Side-chain changes in a minibinder against a DUF4402 protein

The starting design was a 70-residue minibinder, modelled with a strand running alongside strands of its target and a helix lying across the neighbouring surface. The target was a DUF4402 domain-containing protein from Abyssibacter.

Target sequence: MSVLGLSATGAFAASQGNPGDTSSGSTTVTASVPPLIRIFNLADINLGTYNPSDNDNSNEGLSGSTDVCVLMNNSTTYNVIVSSNTAAFQLDSATASDSIAFTAEFNGSPLTYNTALAGNTPDSASSLAVSNCDSGDADELVITIDETVLEDALAANDYTATLTLLVAED

Starting binder sequence: SMLNKPFALGVALVRPPGEDPKEVVVMDDALTEHTRQLLKEHGFKPESIEKALKELAPNVKAAAEAAAKQ

The predicted pose of the binder on its target:
């Protein structure tokens, strides 16, 4: 039977050294690092003012973006869910009692309101301690309002939405 | 279990330029409740939800206060 003092002893318990010219003992040290995810570098997204009189024959709406950094300490992908304090991807104006729809993209992939977009690669998979979101490697959330939506919008200067971004390990 | 997967929250305000309000992004009660419901719908544990909301609120205020200063 038993593995006489050789194989399993060190795996489950400390082993003690014997007296001699040399003496060897062992111990097992364990620690645990849970998987974690971090998002930062979000900024306000400014869309600009719609001015139809300066159009140059192209259908250009309004667009704005913020860089986003997502860090993980686990070599895997994450999903992102974008939602808002509005009923859909739309900006609401209290003064006009009206809403204007927008579309959203994350790293060039279209988002659907309150729906996960999976398979995103974090900006780092080995450290949560990065304090800078280098612009060349940052993820980007882009908000776009098509010109046809703007053409039908009631005048107001308070169209707004607050977005909530949820990132979670896949 | 899915309920133990790590997650994080961020908030961003969408507004037109030419308006430079002193208003800052704040986790008011309505946004907080909306976010709580979002996390519940996606299966996260109540303890994890409340921790994330608590951690998010100070970060949002700090960023808003920094942005409000010149």
């Amino acid at each position: 039977m038993s593995v006489l003092g050789l194989s399993a002893t060190g795996a489950f318990a400390a082993s003690q050294g014997n007296p001699g010219d040399t003496s060897s003992g062992s111990t097992t040290v364990t620690a645990s690092v849970p998987p974690l995810i971090r998002i930062f570098n979000l900024a306000d997204i400014n869309l600009g003012t719609y001015n139809p009189s300066d159009n140059d024959n192209s259908n250009e709406g309004l667009s704005g973006s913020t860089d986003v950094c997502v860090l993980m300490n686990n070599s895997t992908t994450y999903n992102v869910i974008v939602s808002s304090n509005t009923a859909a991807f739309q900006l609401d104006s209290a003064t006009a009692s009206d809403s204007i729809a927008f579309t959203a993209e994350f790293n060039g992939s279209p988002l659907t309101y309150n729906t996960a977009l999976a398979g995103n690669t974090p900006d780092s998979a080995s450290s949560l301690a990065v304090s800078n979101c280098d612009s060349g490697d940052a993820d980007e959330l882009v908000i776009t309002i098509d010109e046809t939506v703007l053409e039908d919008a009631l005048a107001a200067n308070d169209y707004t939405a607050t977005l909530t971004l949820l990132v979670a390990e896949d | 279990s899915m309920l133990n997967k790590p997650f994080a929250l961020g908030v961003a305000l969408v507004r037109p330029p030419g308006e430079d309000p002193k208003e800052v992004v704040v986790m008011d009660d309505a946004l907080t409740e909306h976010t709580r419901q979002l996390l519940k719908e996606h299966g996260f544990k109540p303890e994890s939800i409340e921790k994330a909301l608590k951690e998010l609120a100070p970060n949002v205020k700090a960023a808003a206060e920094a942005a409000a200063k010149q």

Binder residues Ala8, Gly10, Ala12 and Val14 formed backbone hydrogen bonds with target Val167, Leu165, Leu163 and Ala161, while binder Leu13 and Arg15 paired with target Ile45. The helix covered target Ile81, Ser83, Thr162, Thr164 and Leu166. All structures and binding effects described here were computed rather than measured, and may be mistaken.

The first candidate had lysine in place of Pro6, in the loop before the binder's strand, and was a poorer predicted binder. Proline had rested against target Pro35, Leu36, Ile37 and Glu169, with a backbone hydrogen bond to Glu169. Lysine kept only Pro35 and Leu36, and losing that bond may have loosened the loop. Pro6 stayed.

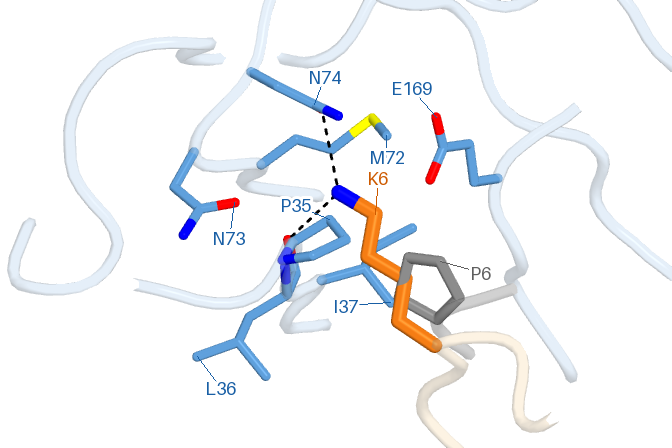
Lysine (orange) in place of Pro6 (gray), with target residues in blue, including Pro35, Leu36, Ile37 and Glu169. In every panel, a dashed line is a polar contact in that particular model; only those that persist from model to model count as bonds in the text.

Methionine in place of Leu38, in the binder's helix, was predicted to strengthen binding greatly. Leucine had only grazed the target, whereas methionine settled against target Ile81, Val82, Ser83, Thr164 and Leu166. Its longer, unbranched side chain probably reached a surface that leucine could not fit. Binder His42 also gained hydrogen bonds to target Asn114, although binder Pro6 lost touch with target Ile37. This became the best design so far.

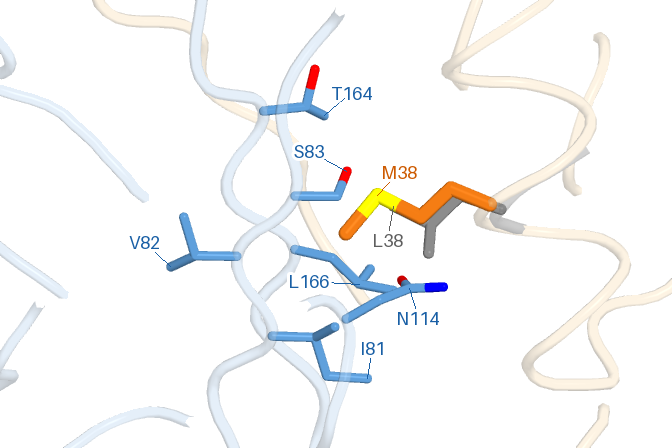
Methionine in place of Leu38, with target Ile81, Val82, Ser83, Thr164 and Leu166.

Proline in place of Val11, midway along the binder's strand, gave a much poorer predicted binder. Both residues merely brushed target Leu42 and Leu163, and valine's lost contacts with target Thr162 and Thr164 had been equally faint. The likelier cause was the backbone: proline lacks an amide hydrogen and could distort the strand between binder Gly10 and Ala12, both bonded to the target. Val11 was retained.

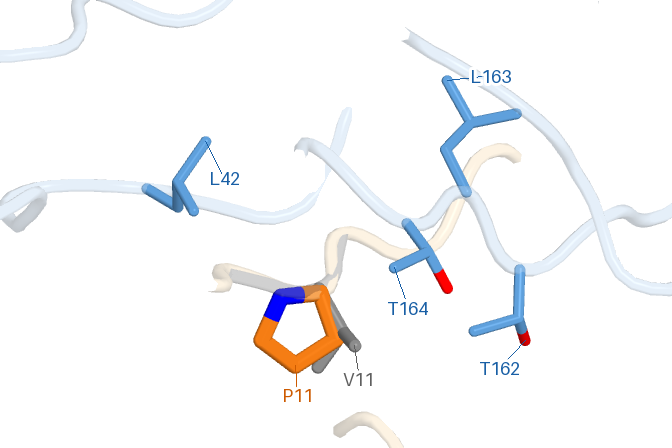
Proline in place of Val11, with target Leu42, Thr162, Leu163 and Thr164.

With leucine in place of Ala8, also in the strand, binding was predicted to weaken. The backbone bond to target Val167 survived, but the side chain traded target Ile37 for Ile39 while staying against Arg38. New contacts farther along the binder did not compensate. Leucine may have been too long for this site, and it was dropped.

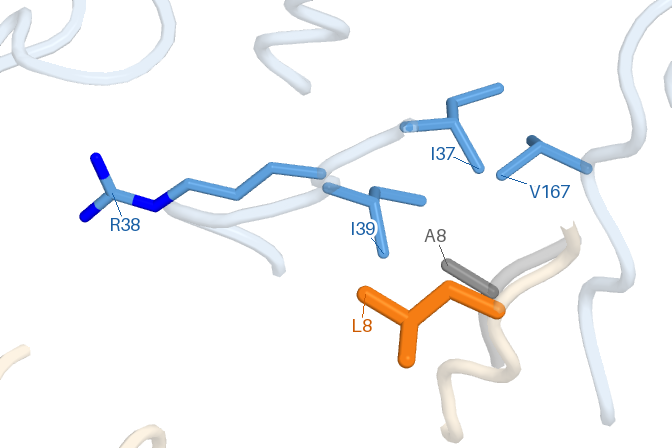
Leucine in place of Ala8, with target Ile37, Arg38, Ile39 and Val167.

Lysine in place of Pro6, now on the design carrying Met38, left predicted binding about the same. It again touched target Pro35 and Leu36, but this time the backbone bond to target Glu169 held, and proline no longer had an Ile37 contact to lose. Either difference might explain why the same mutation behaved differently in this background. It was not adopted.

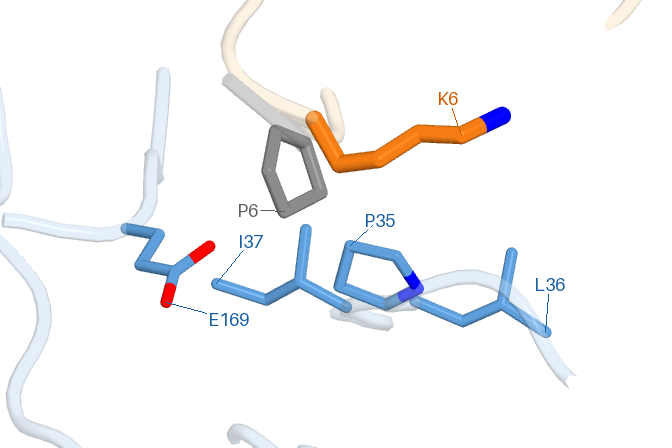
Lysine in place of Pro6, with target Pro35, Leu36, Ile37 and Glu169.

The candidate with proline in place of Leu9, in the strand, was a poorer predicted binder. Leucine had lain firmly against target Leu166, which proline hardly reached. Binder Arg15 also lost a salt bridge to target Asp44. Reduced hydrophobic cover and a strained strand could both have contributed, and Leu9 remained.

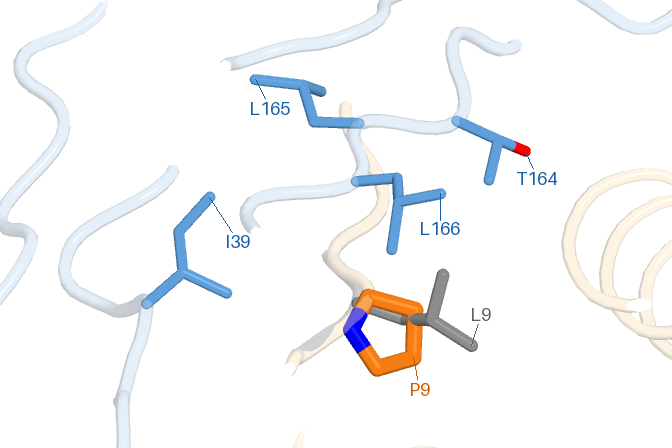
Proline in place of Leu9, with target Ile39, Leu165 and Leu166.

Isoleucine in place of Ala12 was predicted to strengthen binding. Alanine had contributed a backbone bond to target Leu163. Isoleucine kept it and added side-chain contact with target Leu42, Ile45 and Leu165, apparently filling hydrophobic space that a methyl group had left empty. The candidate, carrying Ile12 and Met38, became the best design so far.

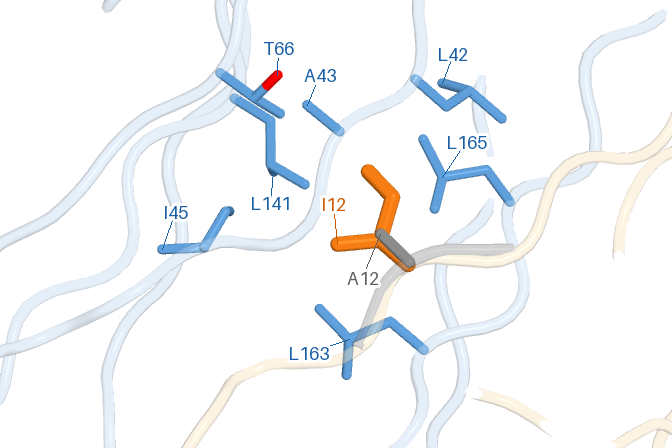
Isoleucine in place of Ala12, with target Leu42, Ile45, Leu163 and Leu165.

Serine in place of Pro6 made little difference to predicted binding. It gave up contact with target Pro35, stayed against Leu36 and formed additional hydrogen bonds with Glu169. Such bonds compete with water and may have done no more than offset the lost packing. Proline was kept.

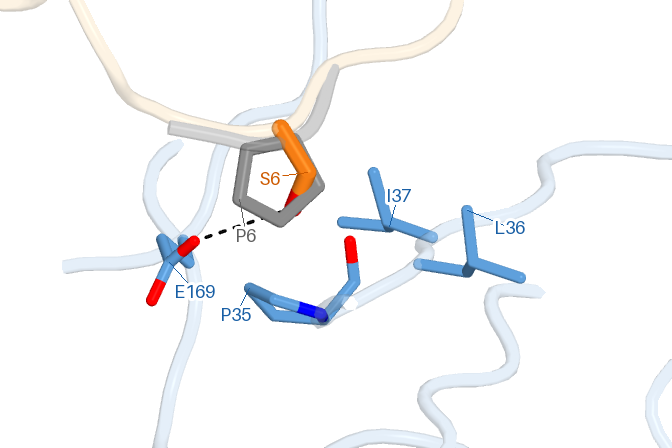
Serine in place of Pro6, with target Pro35, Leu36 and Glu169.

Predicted binding was essentially unchanged by valine in place of Ala8. Valine preserved the contacts with target Ile37 and Arg38 and the backbone bond to Val167, and added side-chain contact with Ile39 and Val167. The site seemed to accept this compact residue more readily than leucine, but the extra contact brought no advantage, so alanine stayed.

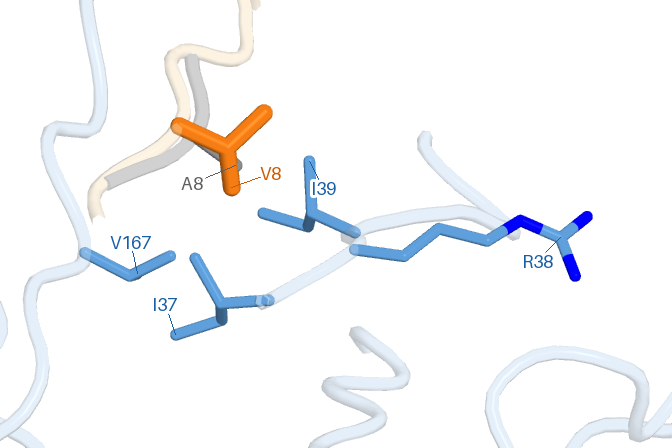
Valine in place of Ala8, with target Ile37, Arg38, Ile39 and Val167.

Isoleucine in place of Leu39, in the helix, was predicted to weaken binding sharply. Leucine had sat against target Leu166, but the candidate could not be placed reliably on the target, leaving its contacts unknown. Isoleucine branches nearer the backbone, which may have disturbed the helix or its fit. The mutation was discarded.

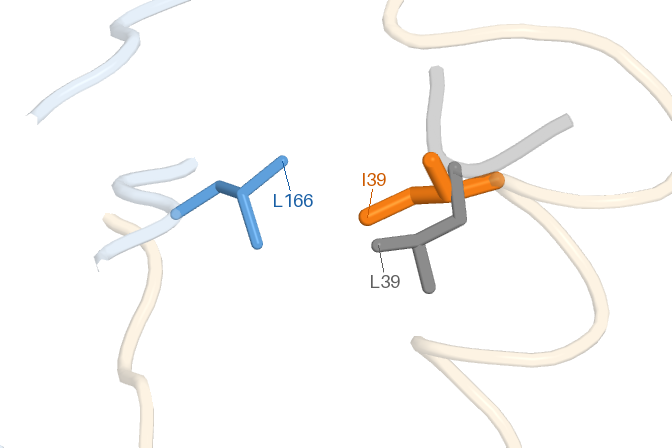
Isoleucine in place of Leu39 near target Leu166, with the variant laid onto the earlier design's pose.

Asparagine in place of Gly18, in the loop after the strand, produced a comparable predicted binder. Glycine had only skimmed target Asn46, and asparagine made no consistent contact, suggesting that the position lay outside the working interface. Gly18 remained.

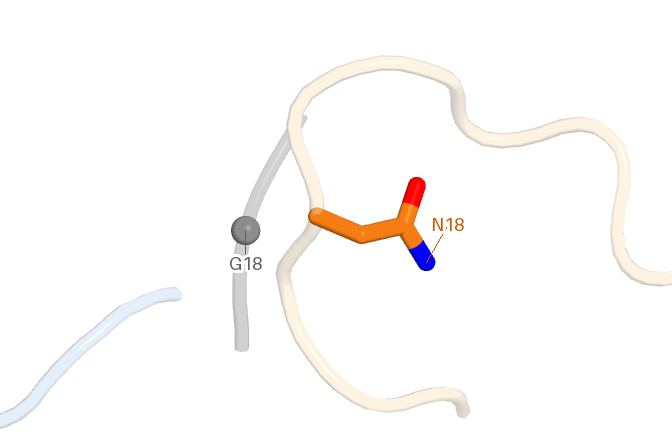
Asparagine in place of Gly18, with the old binder laid onto the new pose and no target residue close enough to draw.

Phenylalanine in place of Pro6 had no clear effect on predicted binding. It retained proline's contacts and backbone bond and also reached target Ile37 and Met72, while binder His42 slipped off target Leu166. Covering more surface from this loop apparently offered little, and the mutation was not taken up.

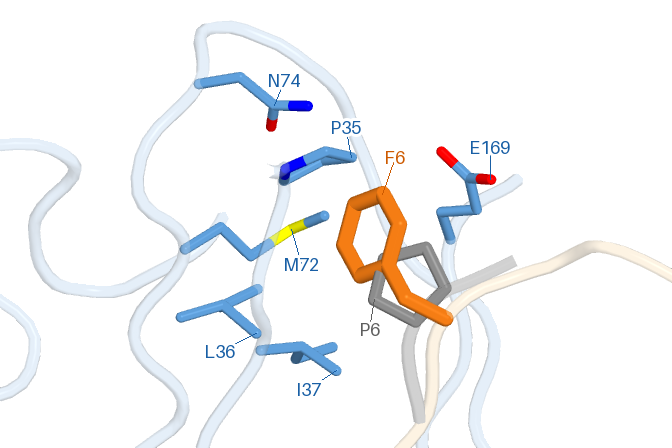
Phenylalanine in place of Pro6, with target Pro35, Leu36, Ile37, Met72 and Glu169.

With leucine in place of Ile12, predicted binding held about level. Leucine met the same target residues, Leu42, Ile45 and Leu165, and added side-chain contact with Leu163 while preserving the backbone bond. Hydrophobic bulk seemed to matter more here than the position of the branch. Ile12 was carried forward.

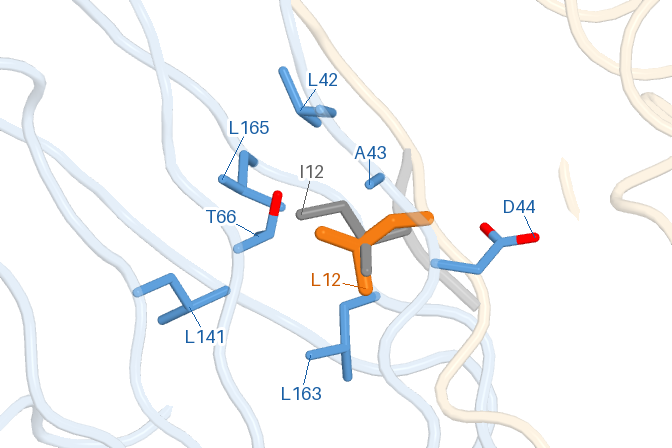
Leucine in place of Ile12, with target Leu42, Leu163 and Leu165.

Valine in place of Leu39 made a far poorer predicted binder. No dependable binding arrangement emerged to compare with leucine's contact on target Leu166. Valine is shorter and, like isoleucine, branched beside the backbone, so it plausibly could not reproduce leucine's fit. Leu39 stayed.

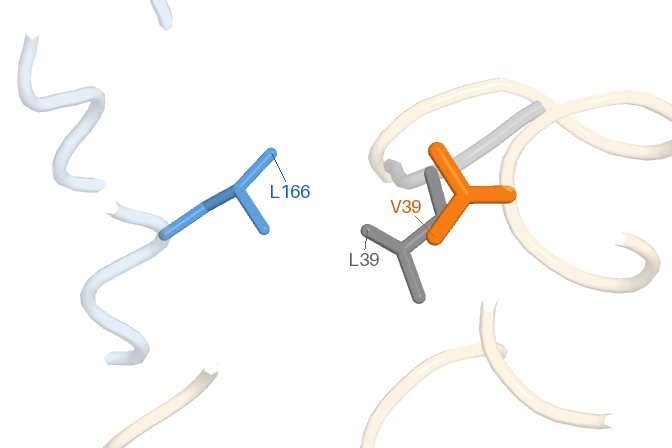
Valine in place of Leu39, with target Leu166.

Lysine in place of Leu39 was likewise predicted to weaken binding greatly, and its position on the target was also uncertain. Lysine suits helices, but would bring a charge toward hydrophobic target Leu166. Together, these substitutions suggested that the position needed both leucine's shape and its nonpolar character, whether for the interface or for the binder's own fold. Leucine was again kept.

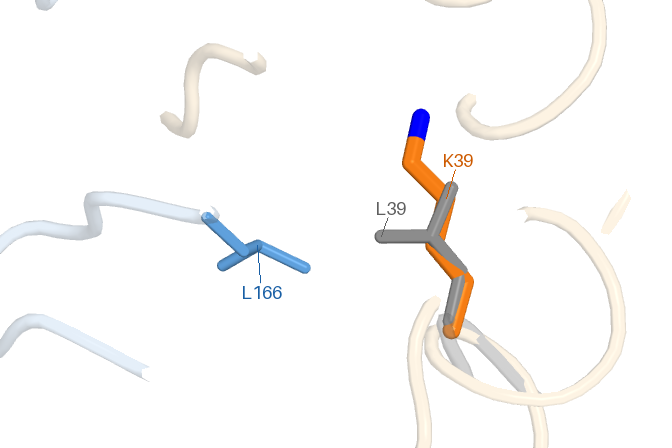
Lysine in place of Leu39, with target Leu166.

The candidate with isoleucine in place of Thr35, in the helix, was a better predicted binder. In the best design so far, threonine made only marginal contact with target Thr164, whereas isoleucine pressed against it. Exchanging a hydroxyl for an ethyl group probably improved nonpolar packing, enough to outweigh binder His42 leaving target Leu166. Ile35 joined Ile12 and Met38 in the best design so far.

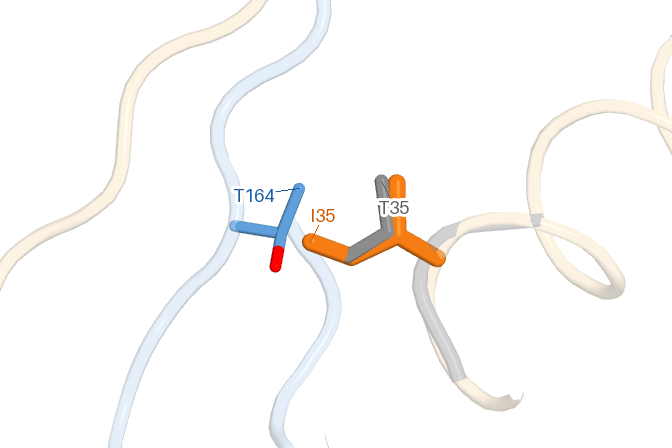
Isoleucine in place of Thr35, with target Thr164.

Isoleucine in place of Leu31, earlier in the helix, was predicted to weaken binding. Both side chains contacted target Thr162, but binder Val25 lost its contact with that residue and binder Met38 lost target Val82. The altered branching may have shifted the surrounding packing. Leu31 was retained.

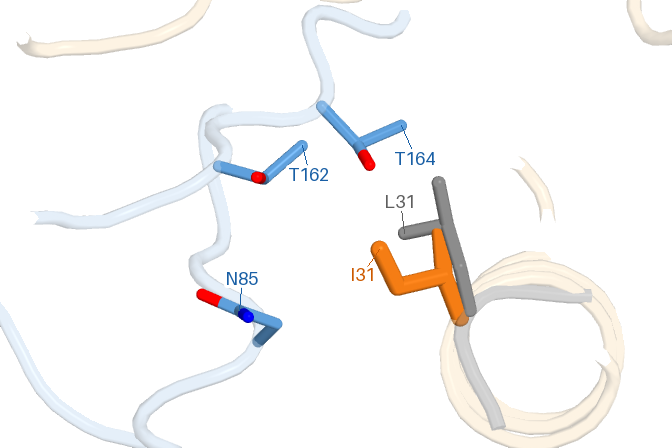
Isoleucine in place of Leu31, with target Asn85, Thr162 and Thr164.

Threonine in place of Val11 left predicted binding much as it was. Like valine, it lightly touched target Leu42, Thr162, Leu163 and Thr164. Both residues favor strands, so this result supported the inference that proline had disturbed the backbone. Valine stayed.

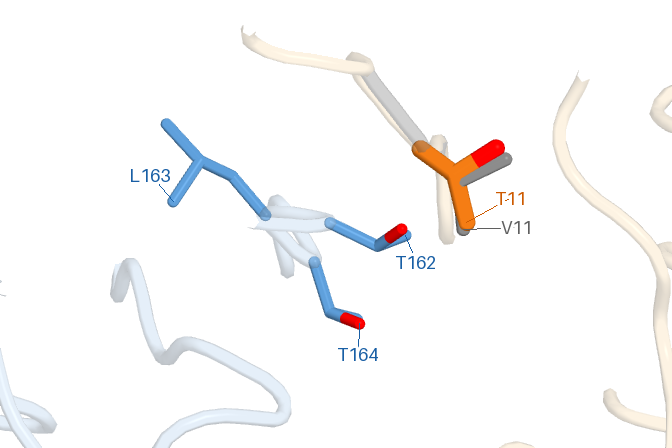
Threonine in place of Val11, with target Thr162, Leu163 and Thr164.

The best design overall therefore carried isoleucine in place of Ala12, isoleucine in place of Thr35 and methionine in place of Leu38. It was a far better predicted binder than the starting design, and its interface was modelled with confidence.

Final binder sequence: SMLNKPFALGVILVRPPGEDPKEVVVMDDALTEHIRQMLKEHGFKPESIEKALKELAPNVKAAAEAAAKQ

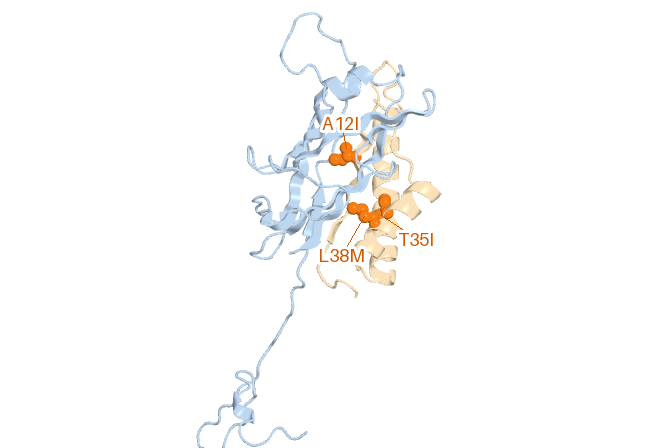
The final complex, with the target pale blue, the binder pale orange and the side chains that differ from the start as orange spheres.

Against this target, the predictions favored an unbroken binder strand bonded to target Ala161, Leu163, Leu165, Val167 and Ile45. Along it, binder position 12 suited isoleucine or leucine, reaching target Leu42, Ile45 and Leu165, while position 8 suited a small residue such as alanine or valine. On the helix, they favored methionine at 38 across target Ile81, Val82, Ser83, Thr164 and Leu166, isoleucine at 35 against target Thr164, and leucine at 31 and 39 against target Thr162 and Leu166, respectively.

The predictions disfavored proline at binder positions 9 and 11, leucine at 8, isoleucine at 31, and isoleucine, valine or lysine at 39. Changes at loop positions 6 and 18 offered no gain. The computed improvements all came from nonpolar side chains that made firm contact where the original residue had fallen short.